# An antibody Fv against translation initiation factor IF-3

Target, IF-3 from Pseudomonadota: MGDCNISTPDNKQNRKNQEIRVPRVRVIGSDGEMVGVLSRDEALAKAEEEGLDLVEIQPQADPPVCKIMDFGKFKFEQQKMANEAKKKTKQVE

Starting Fv, each chain numbered sequentially: VH: QVQLVQSGAEVKKPGASVKVSCKASGYTFTSLYISWVRQAPGQGLEWMGWIDPEDGTTNYAQKLQGRVTMTTDTSTSTAYMELRSLRSDDTAVYYCARLEFGHKFALDLWGRGTLVTVSS VL: DIQMTQSPSSVSASVGDRVTITCRASQGIDKELAWYQQKPGKAPKLLIYAASKLQSGVPSRFSGSGSGTDFTLTISSLQPEDFATYYCQQNLKSPLTFGGGTKVEIK

The two are predicted to dock like this:
């Protein structure tokens, strides 16, 4: 059944893996290569073969752009940079 | 204004290294890839590679693999391309260019180029 | 790698002429092709993306067509400022290769 989505956008998280529902995606490989435009299933299989995630980085594109990466590591690094920015704004006591 | 400003011309001897800078302004630096393209005198354009400023991921042209390093400094919105073990046939104008990744999938913004001359 | 073959390598034409430049990919690239204009001593400038879409600020006398392997850039009525070298580039897969260029010269 469909989801009710009445909230305003906040820090939207990237869709990954099975959350990506479009039939075709443009894929950037884990080694930074532009792989091309693949079917959703081909893109998912490529990420799975490497033990990585398929992450939607540009959902508005046609087709959407996805990058094969370790999503957990990506989110960890984003949090680390945000924490470092907070430390810089608070370094004067 | 939206622009890419590159460092000035360089003269190098064979075997040396060169590092060209490319400072972006007027857009969110981490949102789009920076590509590097070179052009030897009287020759066509050669794609060297690109870097994702968001996470530092790079992809290099095979012929340059092992000699080129592309990096970014997001605090200054600056991309760098370093080419090592220079040879005379590396004499070229080196361009940085922004890959518009969401809609155009094309190099829609170019620096003015940096001439690197490699001579004995 | 996808090879991009441009023809002709040069063309000599008069102001007002219709100029057609072709680009052929060694394998299918759908519509993932861009065209650039480069004047002597200047950086390239994007003209056409996605094979046929005109970049903002580019005059309508420029048009692009094609899909798959065969692509065309057309200048419907050549102007003095159009004397330049034109490059195609495929944007489907790395390496993002350029064609060899077509120099448009005044006759």
């Amino acid at each position: 059944m469909g989801d009710c989505n009445i909230s305003t956008p906040d820090n939207k998280q990237n869709r990954k893996n099975q959350e990506i529902r479009v039939p075709r995606v443009r894929v950037i490989g884990s080694d930074g290569e532009m792989v091309g435009v693949l079917s959703r299933d081909e893109a998912l299989a490529k990420a799975e073969e490497e033990g990585l995630d398929l992450v939607e980085i540009q959902p508005q594109a046609d087709p959407p752009v996805c990058k094969i990466m370790d999503f957990g590591k990506f989110k960890f690094e984003q949090q680390k940079m945000a924490n470092e920015a907070k430390k810089k704004t608070k370094q004067v006591e | 204004q939206v622009q890419l400003v590159q460092s000035g011309a360089e003269v190098k001897k064979p075997g040396a290294s060169v590092k060209v800078s490319c400072k972006a302004s007027g857009y969110t630096f981490t949102s789009l890839y920076i590509s590097w393209v070179r052009q030897a005198p009287g020759q066509g354009l050669e794609w060297m590679g690109w870097i994702d400023p968001e996470d530092g991921t790079t992809n290099y042209a095979q012929k340059l693999q092992g000699r080129v390093t592309m990096t970014t400094d997001t605090s200054t919105s600056t991309a760098y391309m370093e080419l090592r073990s220079l040879r005379s046939d590396d004499t070229a104008v080196y361009y940085c260019a922004r890959l518009e990744f969401g809609h155009k999938f094309a190099l829609d913004l170019w620096g003015r180029g940096t001439l690197v001359t490699v001579s004995s | 790698d996808i090879q991009m073959t441009q023809s002709p390598s040069s063309v000599s034409a008069s102001v007002g002429d219709r100029v057609t430049i072709t680009c052929r990919a060694s394998q299918g690239i759908d519509k993932e092709l861009a065209w650039y204009q480069q004047k002597p001593g200047k950086a390239p400038k994007l003209l056409i993306y996605a094979a046929s879409k005109l970049q903002s600020g580019v005059p309508s006398r420029f048009s692009g067509s094609g899909s798959g392997t065969d692509f065309t850039l057309t200048i419907s009525s050549l102007q003095p400022e159009d004397f330049a070298t034109y490059y195609c580039q495929q944007n489907l897969k790395s390496p993002l290769t350029f064609g060899g260029g077509t120099k448009v010269e005044i006759k």

All structures here are computed, and each change's effect on binding is predicted rather than measured.

## VH Thr57Val, VL Lys93Trp

VH Thr57 hydrogen-bonds to target Lys67, while VL Lys93 grazes target Met34 and Val35. What if both become hydrophobic?

Prediction: affinity falls sharply, so the starting Fv remains the working design. Trp93 packs against target Val35, but Val57 loses the hydrogen bond. Either that loss or tryptophan's bulk could be responsible.

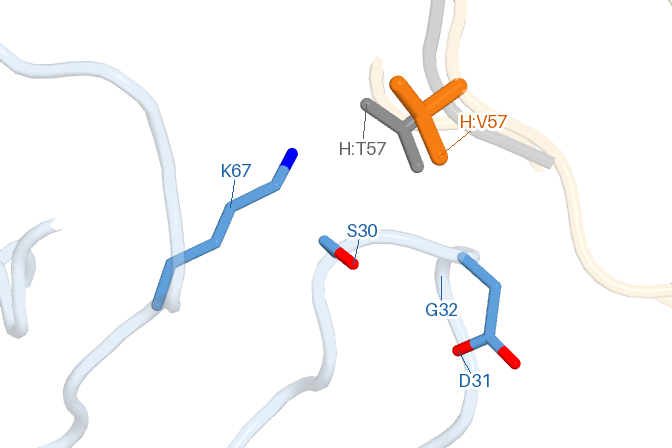
VH Thr57Val near target Ser30, Asp31, Gly32 and Lys67, with the old side chain gray, the new orange and the target blue. In every panel, a dashed line is a polar contact in that particular model; the text follows the consensus of the predictions, so the two can differ.

## VH Thr57Phe/Phe105His, VL Ser94Ala

VH Thr57 holds target Lys67, VH Phe105 rests on target Arg26 and Val65, and VL Ser94 hydrogen-bonds to the target's Met34 backbone. Can all three be replaced?

Prediction: binding is greatly reduced. The mutant has no reliable pose; removing two hydroxyls and a hydrophobic ring may disturb too many anchors.

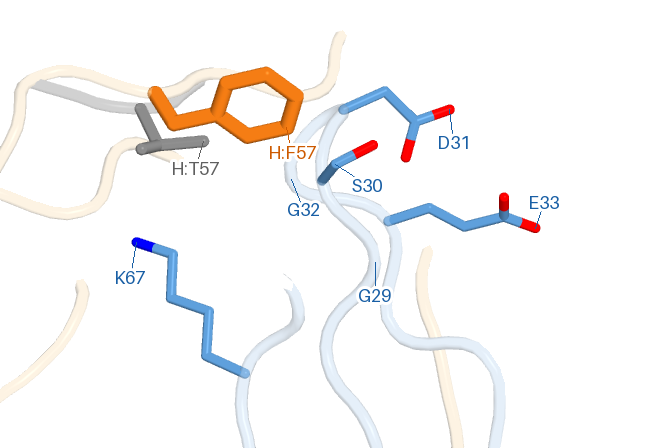
VH Thr57Phe laid onto the earlier pose, near target Gly29 through Glu33 and Lys67.

## VH Thr58Leu/Phe101Val

Thr58 brushes target Asp31 and Gly32, and Phe101, in CDR-H3, packs on target Ile28 and Ile57. Will aliphatic side chains serve?

Prediction: affinity falls. Leu58 keeps the same faint contacts, while Val101 only skims target Gln58 and Val65. Valine may be too short for this surface.

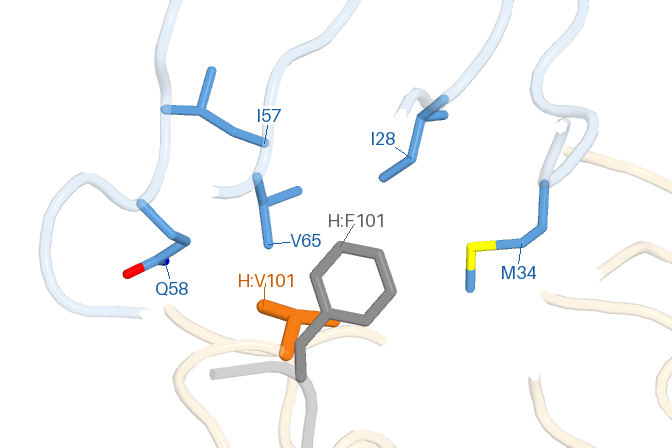
VH Phe101Val with target Ile28, Ile57, Gln58 and Val65.

## VH Asp52Glu/Phe105Met, VL Ser94Asn

VH Asp52 forms a salt bridge with target Lys67, VH Phe105 covers target Arg26 and Val65, and VL Ser94 binds target Met34. Is keeping each residue's broad chemistry enough?

Prediction: a steep drop in affinity. No dependable pose emerges, suggesting that length and shape matter at one or more of these sites.

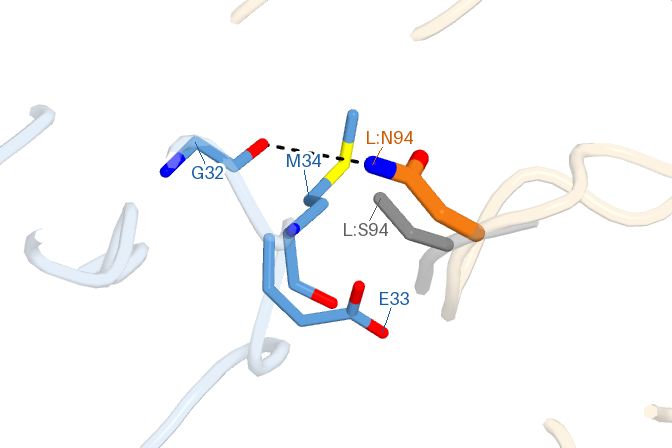
VL Ser94Asn beside target Gly32, Glu33 and Met34.

## VH Tyr33His, VL Ser94Asn

VH Tyr33 lightly touches target Ile28 and Lys67, and VL Ser94 lies against target Glu33 and Met34. How does asparagine fare alongside a smaller ring?

Prediction: binding is again much reduced, with the pose uncertain. Asn94 is common to both mutants and may fit poorly against the target backbone, though it is never tested alone.

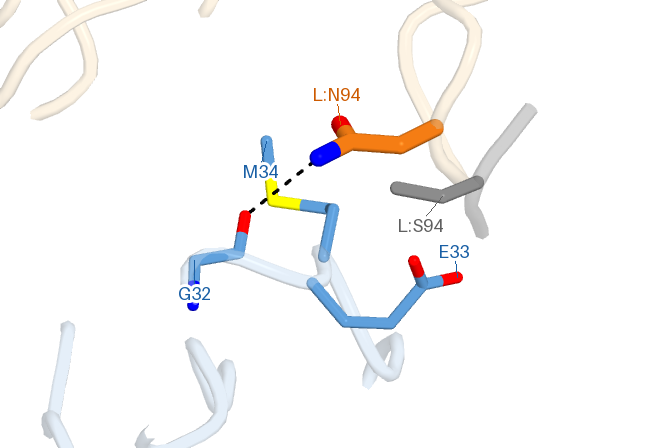
VL Ser94Asn with target Gly32, Glu33 and Met34.

## VH Glu54Asn, VL Ser94Tyr

VH Glu54 just reaches target Phe74 and Gln78, while VL Ser94 hydrogen-bonds to target Met34. What follows from removing a charge and moving the hydroxyl onto a ring?

Prediction: the pair is expected to reduce affinity severely. The pose is unresolved, but tyrosine is plausibly too large for serine's place.

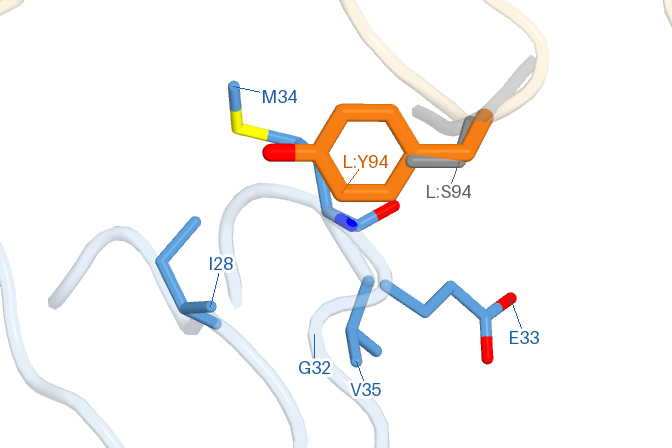
VL Ser94Tyr laid onto the earlier pose, near target Ile28 and Gly32 through Val35.

## VH Asn59Thr/Phe101Thr

Asn59 sits on the target's Gly32–Glu33 loop, and Phe101 on target Ile28 and Ile57. Can threonine do both jobs?

Prediction: affinity falls a long way. The mutant cannot be placed with confidence. Like valine, threonine may lack the reach needed at 101, and Thr59 may add to the loss.

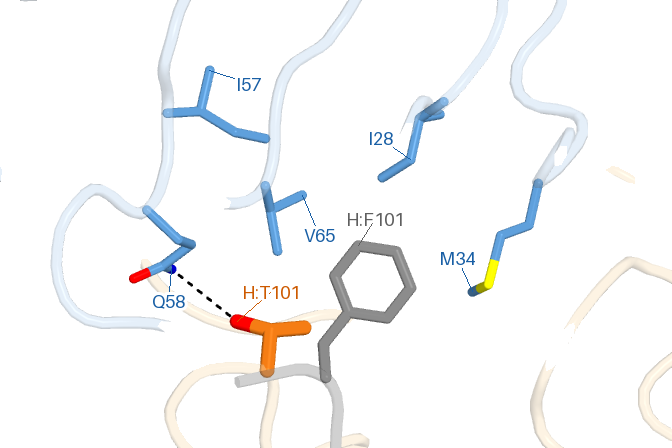
VH Phe101Thr with target Ile28, Ile57, Gln58 and Val65.

## VH Asp55Ile/Phe105His

Asp55 pairs with target Lys67, and Phe105 packs on target Arg26 and Val65. What if the first turns nonpolar and the second polar?

Prediction: binding is strongly reduced. Ile55 packs on target Lys67 and Phe74, and His105 hydrogen-bonds to target Arg26 and contacts Met34. However, the salt bridges from both VH 55 and VH Asp52 vanish, probably outweighing these gains.

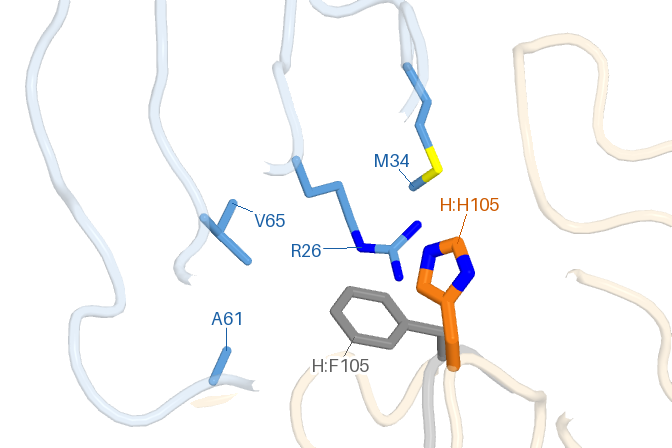
VH Phe105His among target Arg26, Met34, Ala61 and Val65.

## VL Asn91Asp/Leu92Gly

In CDR-L3, Asn91 grazes target Arg26 and Met34, and Leu92 covers target Gly36. Is a charge near the arginine worth a lost side chain?

Prediction: affinity drops heavily. No trustworthy pose remains; glycine removes packing and may loosen the loop, although the aspartate could also contribute.

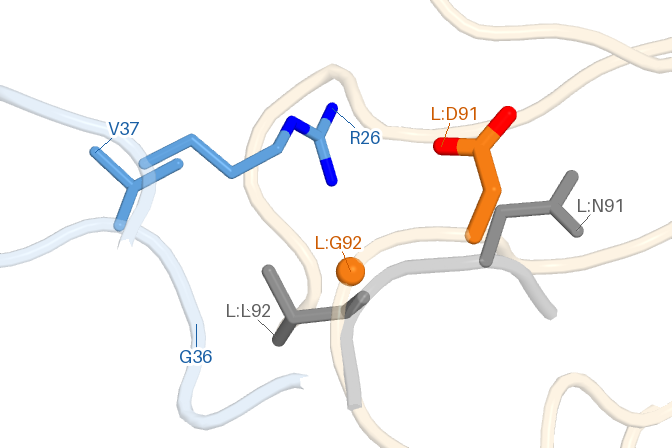
VL Asn91Asp/Leu92Gly near target Arg26, Gly36 and Val37.

## VL Lys31Asp/Ser94Thr

Lys31 has no stable target contact, while Ser94 packs on target Glu33 and Met34 and hydrogen-bonds to the latter's backbone. What do a charge reversal and an extra methyl group do?

Prediction: affinity rises, and this mutant becomes the working design. Thr94 keeps the hydrogen bonds, probably because it retains a small hydroxyl side chain. VL Lys93 now packs on target Val35 and VH Phe105 on target Ile28, while VH Asn59 leaves target Glu33. Asp31 makes no steady contact but could help electrostatically.

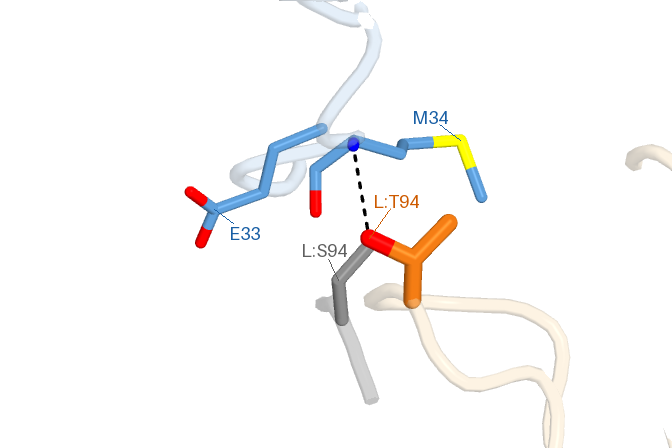
VL Ser94Thr beside target Glu33 and Met34.

## VH Thr57Ile, VL Lys93Ser

VH Thr57 still hydrogen-bonds to target Lys67, and VL Lys93 leans on target Val35. Does the working design need these contacts?

Prediction: binding is essentially unchanged, and the replacements are not kept. Both new residues touch the target only lightly. The Thr57 hydrogen bond thus seems dispensable here, casting some suspicion on the earlier Trp93.

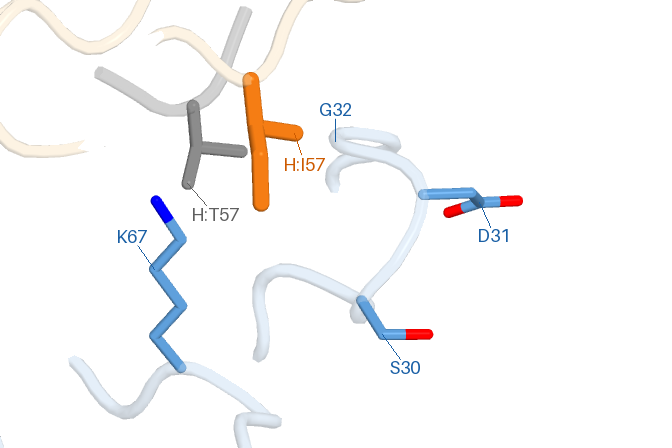
VH Thr57Ile near target Ser30, Asp31, Gly32 and Lys67.

## VH Tyr33Phe, VL Asp30Tyr

VH Tyr33 now packs on target Ile28, whereas VL Asp30 has no lasting contact. What if one loses its hydroxyl and the other gains a ring?

Prediction: affinity holds about level, so the working design stands. Phe33 still meets target Ile28, suggesting the ring suffices, and Tyr30 merely brushes target Arg24.

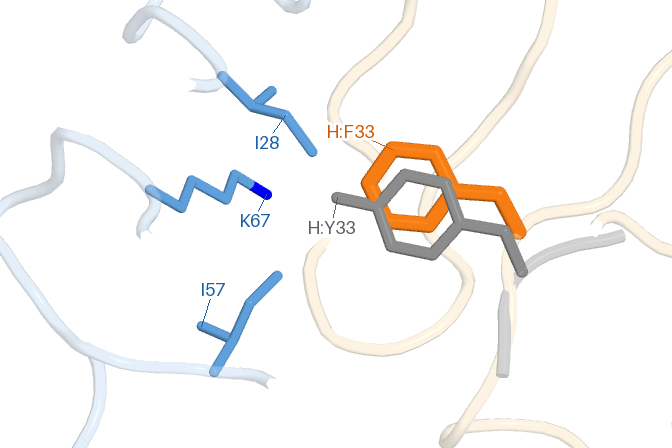
VH Tyr33Phe with target Ile28, Ile57 and Lys67.

## VH Thr57Gln, VL Lys93Tyr

VH Thr57 contacts target Lys67, and VL Lys93 target Val35. Will a longer amide and an aromatic ring help?

Prediction: these replacements are expected to reduce affinity. Yet Gln57 hydrogen-bonds to target Lys67 and the Gly29 and Ser30 backbone, and Tyr93 packs on target Val35 and Gly36. The contacts do not explain the decline, though both mutants with an aromatic at VL 93 lose ground.

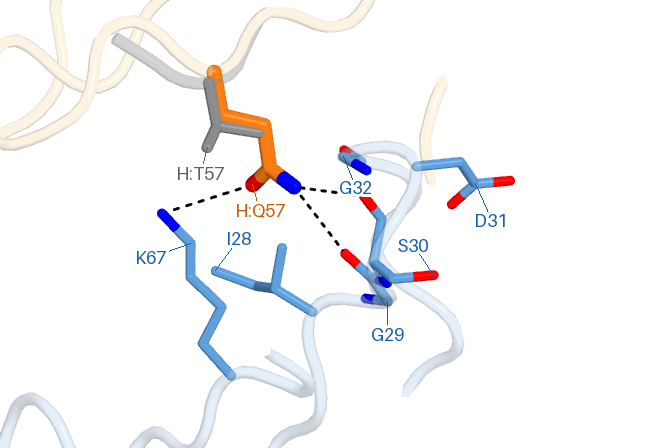
VH Thr57Gln with target Gly29, Ser30, Gly32 and Lys67.

## VH Gly102Gln, VL Leu96Val

VH Gly102 makes no steady contact, and VL Leu96 skims target Met34. What comes of enlarging one and trimming the other?

Prediction: no appreciable change in binding, and neither is carried forward. Gln102 grazes target Gln58 and Gln60, Val96 loses touch, and small packing shifts elsewhere may cancel out.

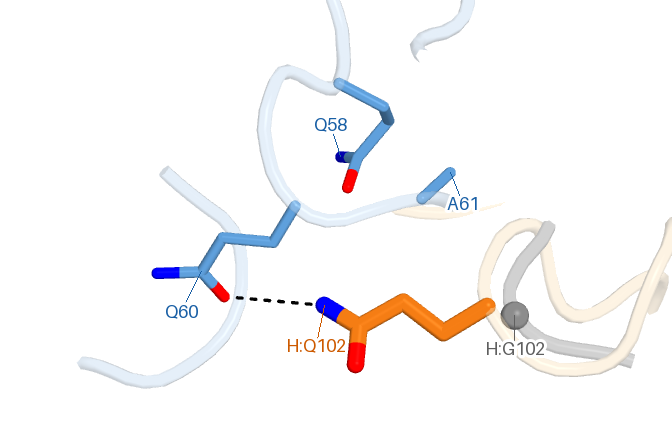
VH Gly102Gln near target Gln58, Gln60 and Ala61.

## VH His103Ile/Lys104Pro

In the working design, His103 has no stable contact, and Lys104 faintly touches target Arg26, Asp62 and Pro63. Can such peripheral CDR-H3 residues matter?

Prediction: binding is improved, making this the working design. Neither new residue steadily touches the target. VH Phe101 gains packing on target Ile28, while VH Phe105 loses Ile28 and Val65. These contacts offer no clear explanation; proline may stiffen the loop, or removing lysine may ease repulsion from target Arg26.

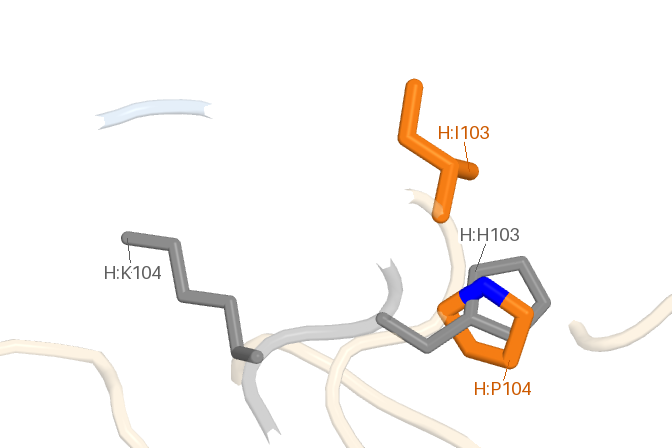
VH His103Ile/Lys104Pro with the old binder laid onto the new pose and no target residue close enough to draw.

## VH Glu54Gly/Asn59Arg/Phe101Leu

Glu54 now packs on target Phe74, Asn59 on target Gly32, and Phe101 on target Ile28, Gln58 and Val65. What if two side chains shrink and one becomes long and positive?

Prediction: affinity rises, and all three are kept. Arg59 forms salt bridges with target Asp31 and Glu33, a likely though unisolated source of the gain. Gly54 loses contact, and VH Phe105 regains target Val65. Leu101, longer than valine or threonine, still packs on target Gln58.

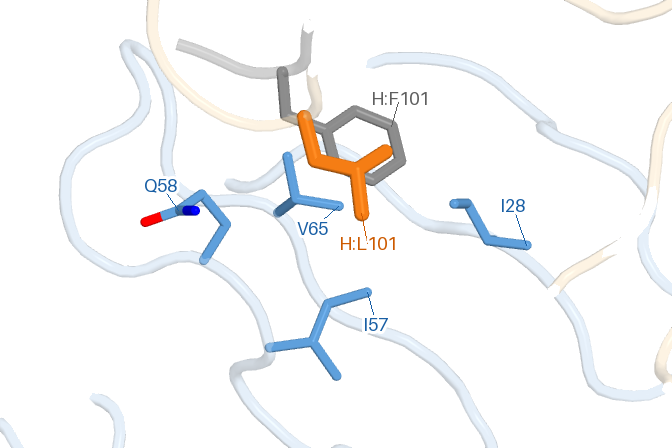
VH Phe101Leu with target Ile28, Ile57, Gln58 and Val65.

## What this target wants

The best design, with predicted binding far above the start, carries VH Glu54Gly/Asn59Arg/Phe101Leu/His103Ile/Lys104Pro and VL Lys31Asp/Ser94Thr: VH: QVQLVQSGAEVKKPGASVKVSCKASGYTFTSLYISWVRQAPGQGLEWMGWIDPGDGTTRYAQKLQGRVTMTTDTSTSTAYMELRSLRSDDTAVYYCARLELGIPFALDLWGRGTLVTVSS VL: DIQMTQSPSSVSASVGDRVTITCRASQGIDDELAWYQQKPGKAPKLLIYAASKLQSGVPSRFSGSGSGTDFTLTISSLQPEDFATYYCQQNLKTPLTFGGGTKVEIK

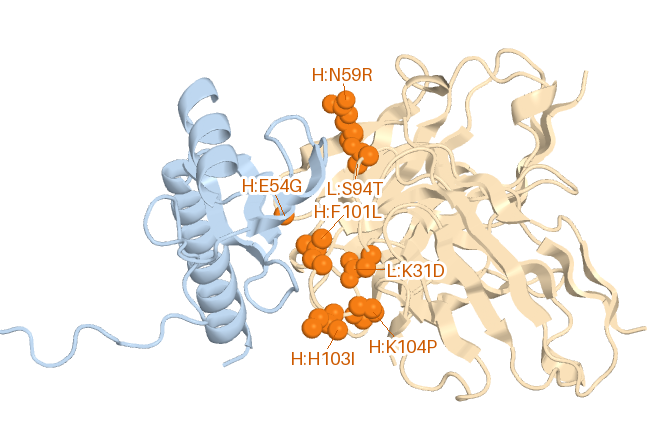
The final complex, with the target pale blue, the binder pale orange and changed side chains as orange spheres.

The predictions favor matched charges: VH Asp52 and Asp55 for target Lys67, VL Glu32 for target Arg26, and VH Arg59 for the acidic Asp31–Glu33 loop. They also favor hydrophobic cover over the target's strands and Met34, supplied by rings at VH 33, 50 and 105, leucine or phenylalanine at VH 101, and VL Leu92. VL 94 appears to need serine or threonine against the target's Met34 backbone.

Although every mutant combines replacements, the predictions argue against altering the VH aspartate pair or Phe105, short side chains at VH 101, glycine at VL 92 and aromatics at VL 93. Extra contacts alone do not guarantee better predicted binding.